The target is a bacterial heme-binding protein.

Target sequence: MFDSRWAFSALASFVLATLTAGPLLAQPRGIPTPPPGPTMEQALSALDAARRAADTAGVKLSCAVVDSRGDLIALARMDGARFYTTDVARGKAALSAMFGQPSGNLGPFASSPAFENFNEAAQTPLYPFQGALPITRNGETIGAMGCSGAASQQDEDAVSAALDRF

Starting nanobody binder, numbered sequentially along the chain rather than by an antibody scheme: QVQLQESGGGLVQAGGSLRLSCAASGTTILINRIGWYRQAPGKERELVAGISRFGVTKYADSVKSRFTISRDNAKNTVYLQMNSLKPEDTAVYYCAARVRYGGVTYYWGQGTQVTVSS

Predicted complex (target, then binder):
Amino acid sequence: MFDSRWAFSALASFVLATLTAGPLLAQPRGIPTPPPGPTMEQALSALDAARRAADTAGVKLSCAVVDSRGDLIALARMDGARFYTTDVARGKAALSAMFGQPSGNLGPFASSPAFENFNEAAQTPLYPFQGALPITRNGETIGAMGCSGAASQQDEDAVSAALDRF
Amino acid sequence: QVQLQESGGGLVQAGGSLRLSCAASGTTILINRIGWYRQAPGKERELVAGISRFGVTKYADSVKSRFTISRDNAKNTVYLQMNSLKPEDTAVYYCAARVRYGGVTYYWGQGTQVTVSS
């Protein structure tokens, strides 16, 4: 039901051909295919890379990988990381994916009533704090990774150490 | 587990000013708004002013232009500057922190009395 609104109304440009096109209608080449998001395998590899970077730095983190919509792919809490760090890591990553920027750059946008209303409606809270970076492929944001539990630069450094896994 | 410590209440003459302080401790990263509420005898508790972690403010119509809410992020402290006080501002003022983690929970301070005499 929800797909019929966008798919078929958007393909109303096929309007002139919808009743004349047989069951073998080819899809128009002008509709871009979105790039594939991070895979679960890539996400798990990146989480392990971030854990090793955190171990080397002597810090305890939670890290999350999300797709371009900000939906969770994978999340890990290191032993000893504080309980709230999972939500914070996920919320930094989701925000970074949605805006295609490091989460640390988004503080000024968070100062508006419009952003506050947006965040209040989000399924889980968004955190405009340093510690998440977008995942890009061919110049497009395909997701993000975020960490939380230490100083905000250390959180972001752990993500930086993991980005080559995508 | 958020704890709030209020200060700054007292007795003041009409037209005067008071500044309330609310210091937050514990898991303060989870707080998305801190606000001041007040309750006069026989009345329901009402929002006076609130401020989000990023500075978005909200005021009751009855206190707009007279009250200013602000925050010091380094001290995890929220202030309510109350100017041009009126006898109808007399109430117990409560600081409250709104936490959104798995749901919404409010943590409350103990309340501080503000009395505005004629």

All structures and binding outcomes here are computed predictions, not laboratory measurements.

What does I29V do in the binder's CDR1 loop?

Result: The predicted effect is strongly negative. In the template, meaning the best design so far, I29 rests against the target's Y84, V88 and F129. Valine is one carbon shorter and may fill this hydrophobic patch less well, but the variant has no reliable bound model to show why so small a change costs so much. The starting design remains the template.

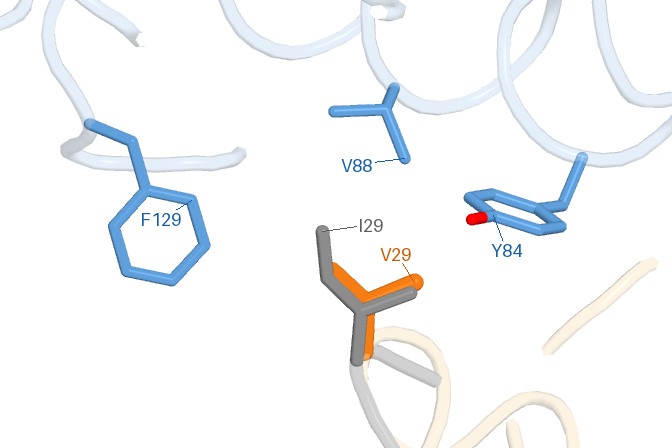
I29V beside target Y84, V88 and F129, with the old side chain in gray, the new one in orange and the target's residues in blue. These views use one predicted model apiece and draw its polar contacts as dashes; a bond that most other predictions lack is treated as absent in the text.

What happens with N32D, also in CDR1?

Result: This mutation has a large negative predicted effect. The binder's N32 forms a hydrogen bond with the target's E120. Aspartate has nearly the same shape, but replaces an amide that can donate hydrogen bonds with a negative charge. Repulsion from E120 is a likely explanation, although the variant cannot be placed on the target with confidence.

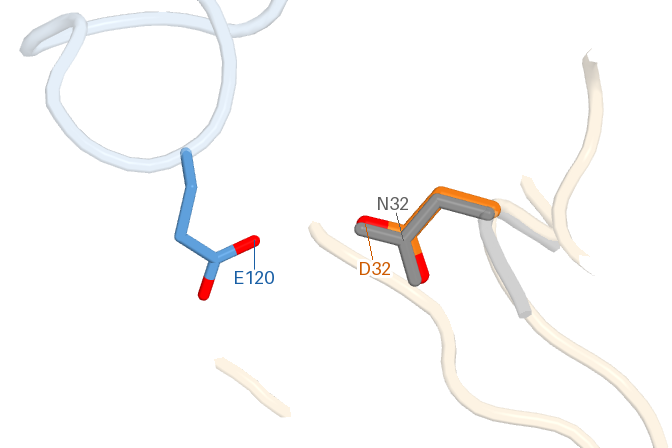
N32D shown with target E120.

How does V56A fare in CDR2?

Result: Its predicted effect is negative. The binder's V56 lies against S111, S112, P113 and E116 of the target. Alanine lacks valine's two methyl branches and probably covers less of that surface. No dependable model of the complex emerges, so the lost packing is an inference.

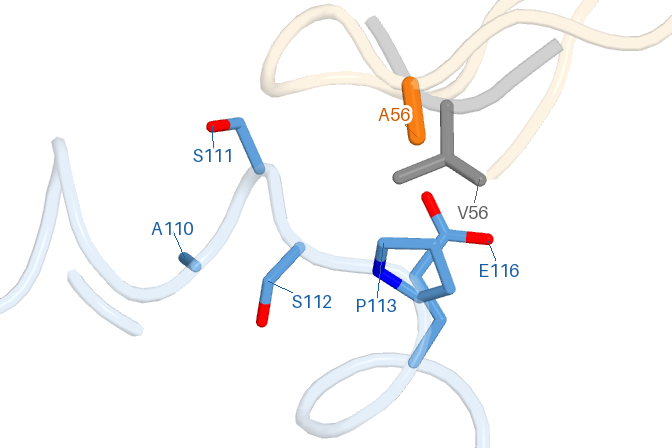
V56A among target A110, S111, S112, P113 and E116.

What follows from S52Y in the same loop?

Result: The effect on predicted binding is strongly negative. The binder's small S52 only grazes the target's E116. Tyrosine keeps a hydroxyl but carries it on a bulky ring, which may crowd the interface, and its position against the target is uncertain. A residue with little contact does not necessarily have room to grow.

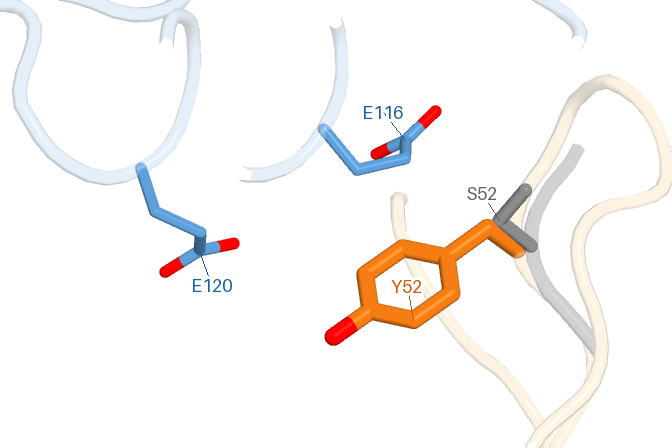
S52Y near target E116 and E120.

How does the binder respond to T27R in CDR1?

Result: The predicted effect is negative, and by a wide margin. The binder's T27 sits against the target's aromatic F83 and Y84. Arginine replaces a compact side chain with a long, flexible, charged one that may suit this spot poorly. The variant yields no trustworthy bound arrangement in which to check that idea.

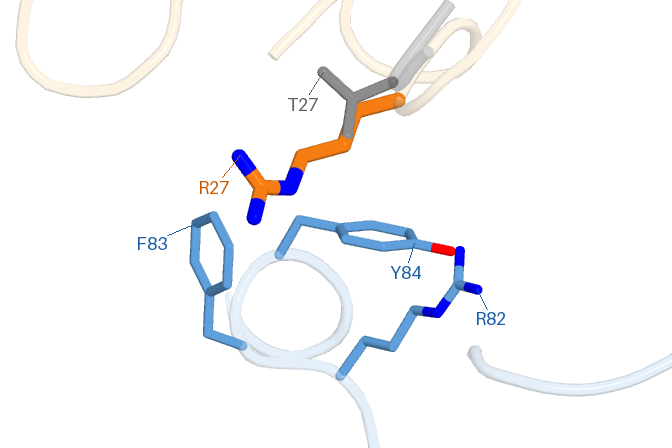
T27R alongside target R82, F83 and Y84.

What does Y101L change in CDR3?

Result: A negative effect is predicted. The binder's Y101 lies against the target's F83, Y84 and D87, a mix of rings and polar groups that suits tyrosine. Leucine is hydrophobic but has neither the flat ring nor the hydroxyl. Either loss could matter, and without a reliable model of the variant they cannot be separated.

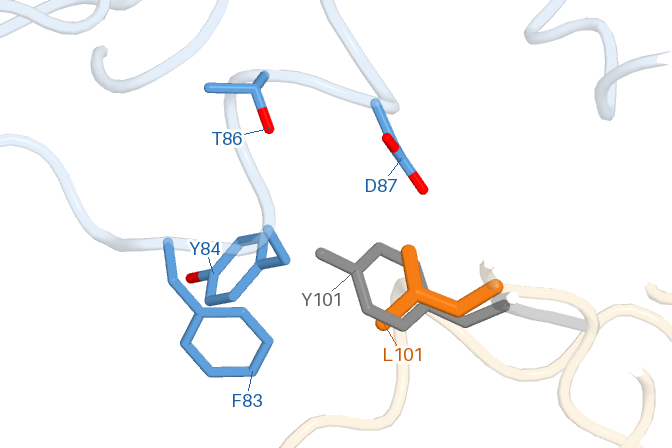
Y101L with target F83, Y84, T86 and D87.

Back in CDR1, what comes of I29F?

Result: Here the predicted effect is strongly negative. Phenylalanine puts a broad, rigid ring where the binder's isoleucine meets the target's Y84, V88 and F129, and no convincing bound model results. The ring may be too large for the space, even though its chemistry resembles that of the surrounding target residues.

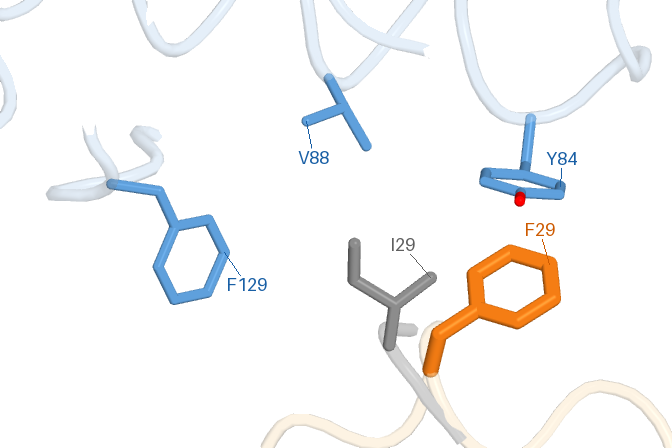
I29F set against target Y84, V88 and F129.

What is the outcome of T27P in CDR1?

Result: The predicted effect is positive, and this variant becomes the template. Whereas the binder's threonine touches the target's F83 and Y84, proline rests on Y84 alone, so added contact does not explain the gain. Proline restricts the backbone and may hold CDR1 in a suitable shape. Unlike the arginine tried here, it is also compact and nonpolar, a good match for a tyrosine ring.

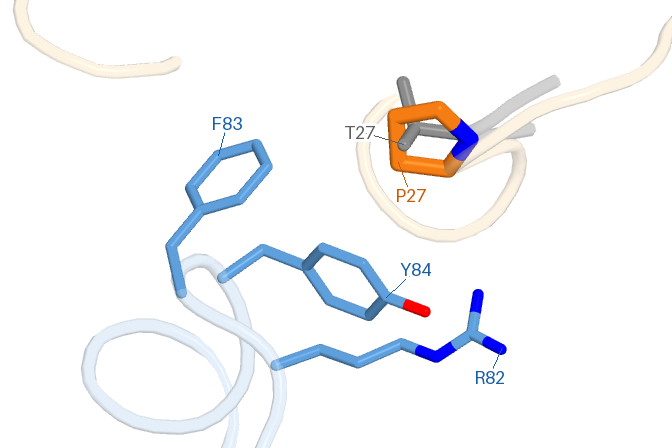
T27P next to target R82, F83 and Y84.

With P27 in place, what does I29L do?

Result: The mutation's predicted effect is negative. In this template, the binder's I29 reaches the target's Y127 as well as Y84, V88 and F129, while leucine keeps only the contact with F129. The two side chains are the same size but branch at different carbons, which suggests that this patch is sensitive to shape.

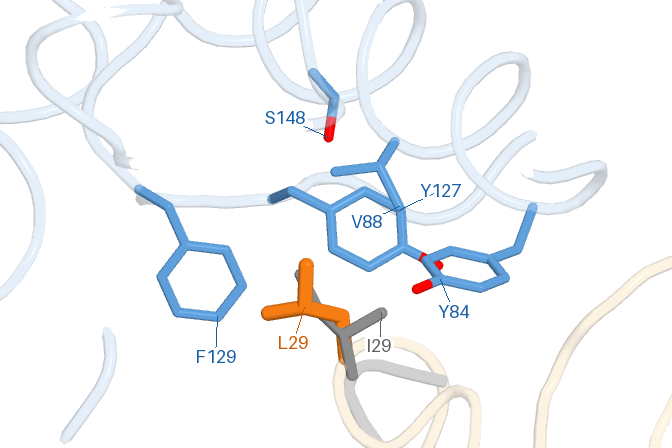
I29L surrounded by target Y84, V88, Y127, F129 and S148.

How does R100L play out in CDR3?

Result: Predicted binding shows a large negative effect. The binder's R100 makes hydrogen bonds to the target backbone at N119 and A122, and lies along E120 and P125. Leucine is shorter and its side chain cannot form hydrogen bonds. Losing that polar anchor plausibly explains why the variant has no well-defined place on the target.

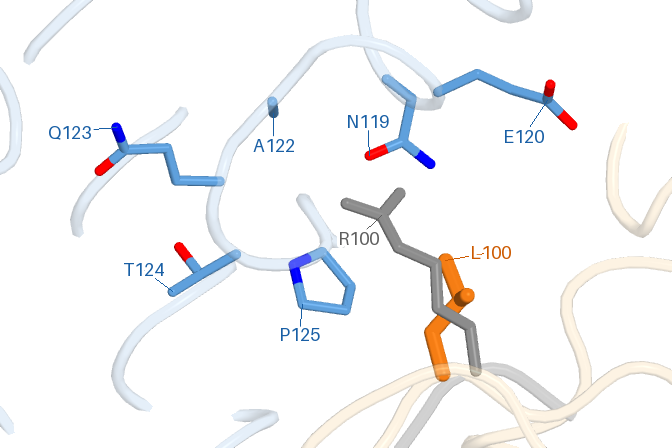
R100L by the target stretch from N119 to P125.

And what of R100M at the same position?

Result: This too has a strongly negative predicted effect, with no reliable bound model. Methionine is long and flexible, so it could imitate the stalk of the binder's arginine along the target's E120 and P125. It cannot replace the hydrogen bonds to the backbone of N119 and A122. Together, the two variants suggest that arginine's charged tip is what matters.

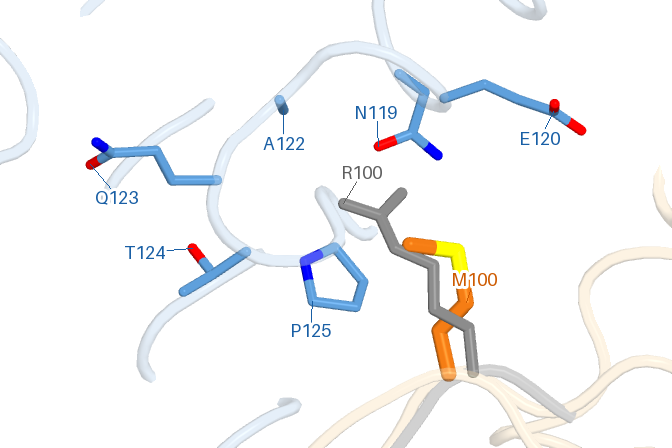
R100M with target N119, E120, A122, Q123, T124 and P125.

What does L30V bring to CDR1?

Result: The computed effect is negative. The binder's L30 spans the target's F83 and Y84, but valine touches only Y84. The shorter side chain probably lacks the reach to cover this aromatic surface, so the template keeps its leucine.

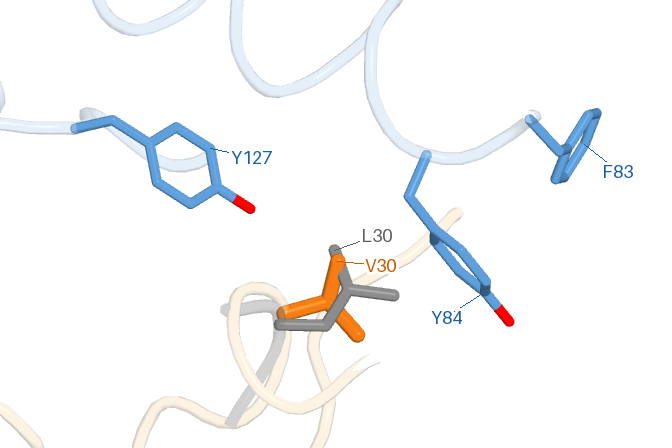
L30V near target F83, Y84 and Y127.

What happens when I29F is made on the template carrying P27?

Result: Once again, the predicted effect is strongly negative. The binder's I29 nestles among the target's Y84, V88, Y127 and F129, whereas the phenylalanine variant cannot be positioned with confidence. The same outcome on two templates strengthens the inference that a ring is too bulky here.

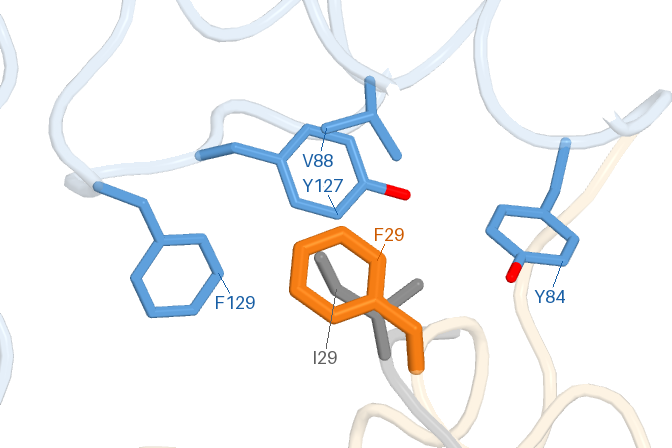
I29F amid target Y84, V88, Y127 and F129.

How does R53Y fare in CDR2?

Result: A positive effect is predicted, and the template now carries T27P/R53Y. The binder's residue 53 rests on the target's F129 both before and after the mutation, so the partner is unchanged. Tyrosine may pack more favorably against that ring than a flexible arginine does, and it avoids placing a charge on a hydrophobic surface.

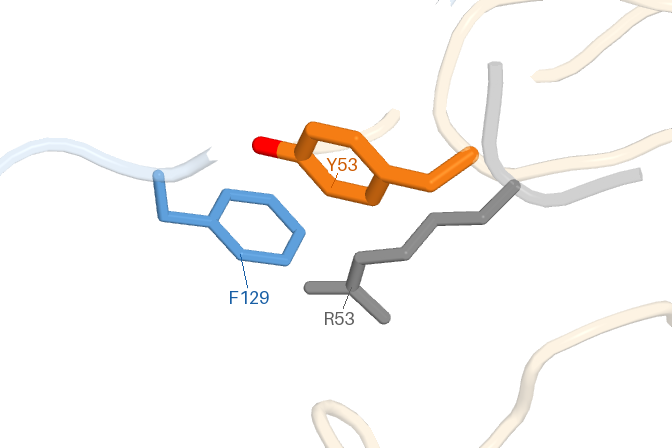
R53Y beside target F129.

What does I29V do on the T27P/R53Y template?

Result: The predicted effect is neutral, and the template keeps I29. The binder's isoleucine contacts the target's Y84, V88 and F129, and valine retains these while also touching Y127. Both residues branch at the first side-chain carbon, which may preserve a fit that leucine loses. Yet the same mutation is strongly negative in the starting design. P27, Y53 or both may make the interface more forgiving, though the contacts do not show how.

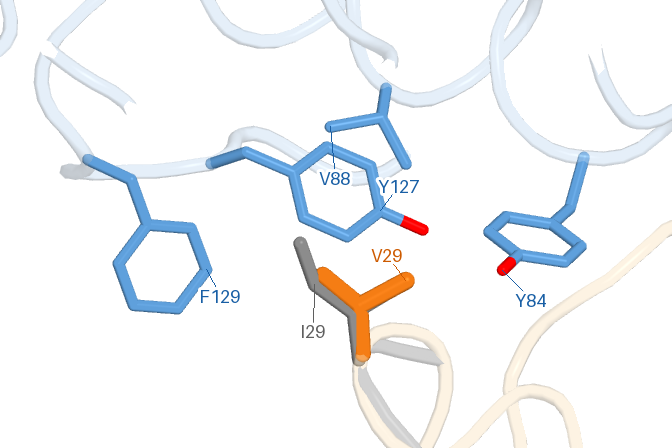
I29V with target Y84, V88, Y127 and F129.

What comes of G102R in CDR3?

Result: Its predicted effect is positive, making T27P/R53Y/G102R the template. The binder's G102 has no side chain and no consistent contact with the target. Arginine reaches the target's D87 and forms a salt bridge. This pairing of opposite charges, next to the patch already covered by the binder's Y101, is the likely source of the gain.

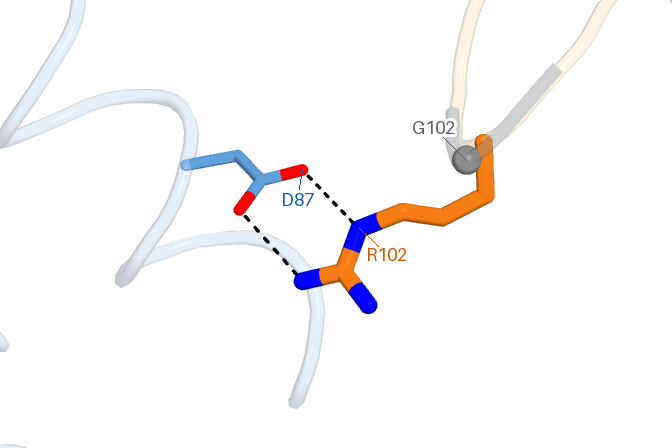
G102R shown with target D87.

How does the binder take V56F in CDR2?

Result: The effect is predicted to be negative. The binder's V56 contacts the target's S111, S112, P113 and E116, while the larger phenylalanine touches only P113. The ring apparently cannot settle into the same space. Since alanine also has a negative predicted effect here, an intermediate size seems to suit this surface best.

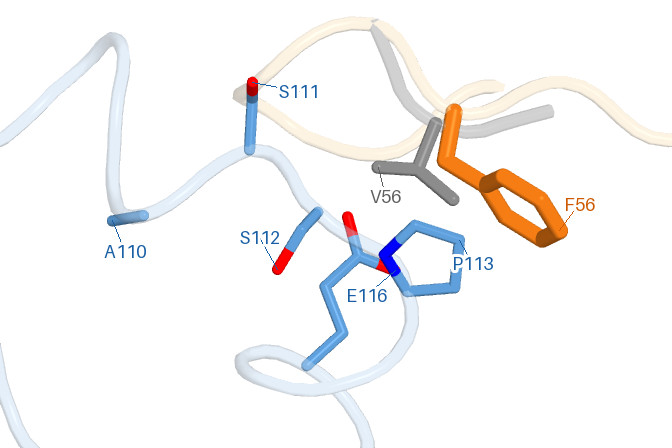
V56F alongside target A110, S111, S112, P113 and E116.

What is the effect of F54H, also in CDR2?

Result: Predicted binding is essentially unchanged, so F54 stays. The binder's phenylalanine lies against the target's G107, A110, S111, P128 and F129. Histidine keeps the packing on all but S111, to which it now makes a hydrogen bond through its own backbone, and it adds a hydrogen bond to the backbone of P128. These bonds may simply offset the cost of burying a smaller, more polar ring.

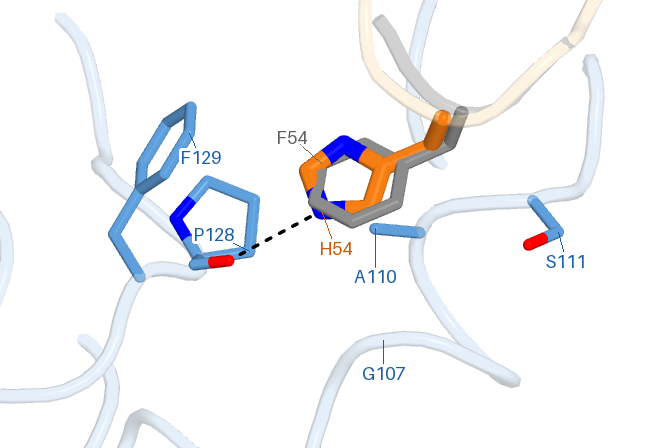
F54H among target G107, A110, S111, P128 and F129.

The best design overall is T27P/R53Y/G102R. Its predicted binding is far better than that of the starting nanobody, and its modelled interface is moderately confident.

Final sequence: QVQLQESGGGLVQAGGSLRLSCAASGPTILINRIGWYRQAPGKERELVAGISYFGVTKYADSVKSRFTISRDNAKNTVYLQMNSLKPEDTAVYYCAARVRYRGVTYYWGQGTQVTVSS

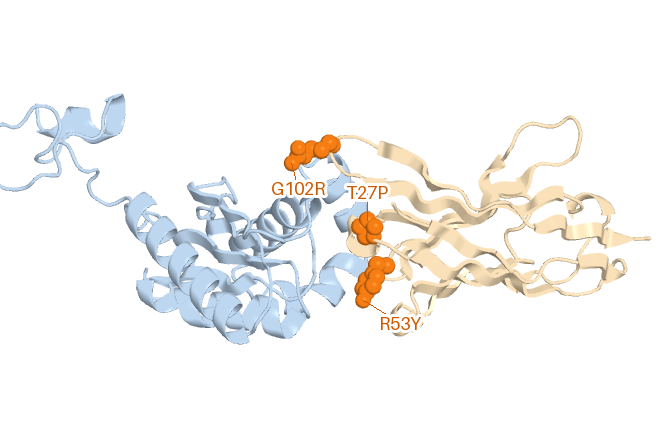
The whole final complex, with the target in pale blue, the binder in pale orange and the side chains that differ from the start as orange spheres.

On the target's hydrophobic surface around F83, Y84, V88, Y127 and F129, the predictions favor closely fitted nonpolar or aromatic side chains. In the binder, that means proline at 27, isoleucine at 29, leucine at 30 and tyrosine at 53 and 101. Valine can serve at 29, but only on the T27P/R53Y template among those tested. Along the target's G107 to P113, the predictions favor a ring at binder position 54, either phenylalanine or histidine, and a medium-sized valine at 56.

For the target's acidic residues, the predictions favor positive charges and hydrogen-bond donors. The binder's R102 pairs with D87, and its R100 bonds to the target backbone at N119, E120 and A122 in the final model. Binder R33 and R98 form salt bridges with target E116 and E120 respectively, though neither is tested by mutation, and the small binder S52 ends up hydrogen bonded to E116.

The predictions disfavor a negative charge at binder position 32, arginine at 27, bulky rings at 29, 52 or 56, and nonpolar replacements for R100. They also disfavor shortening L30 or V56, and putting leucine at 29 or 101. Overall, they favor a binder that matches the shape of the target's hydrophobic patches and meets its acidic residues with arginines.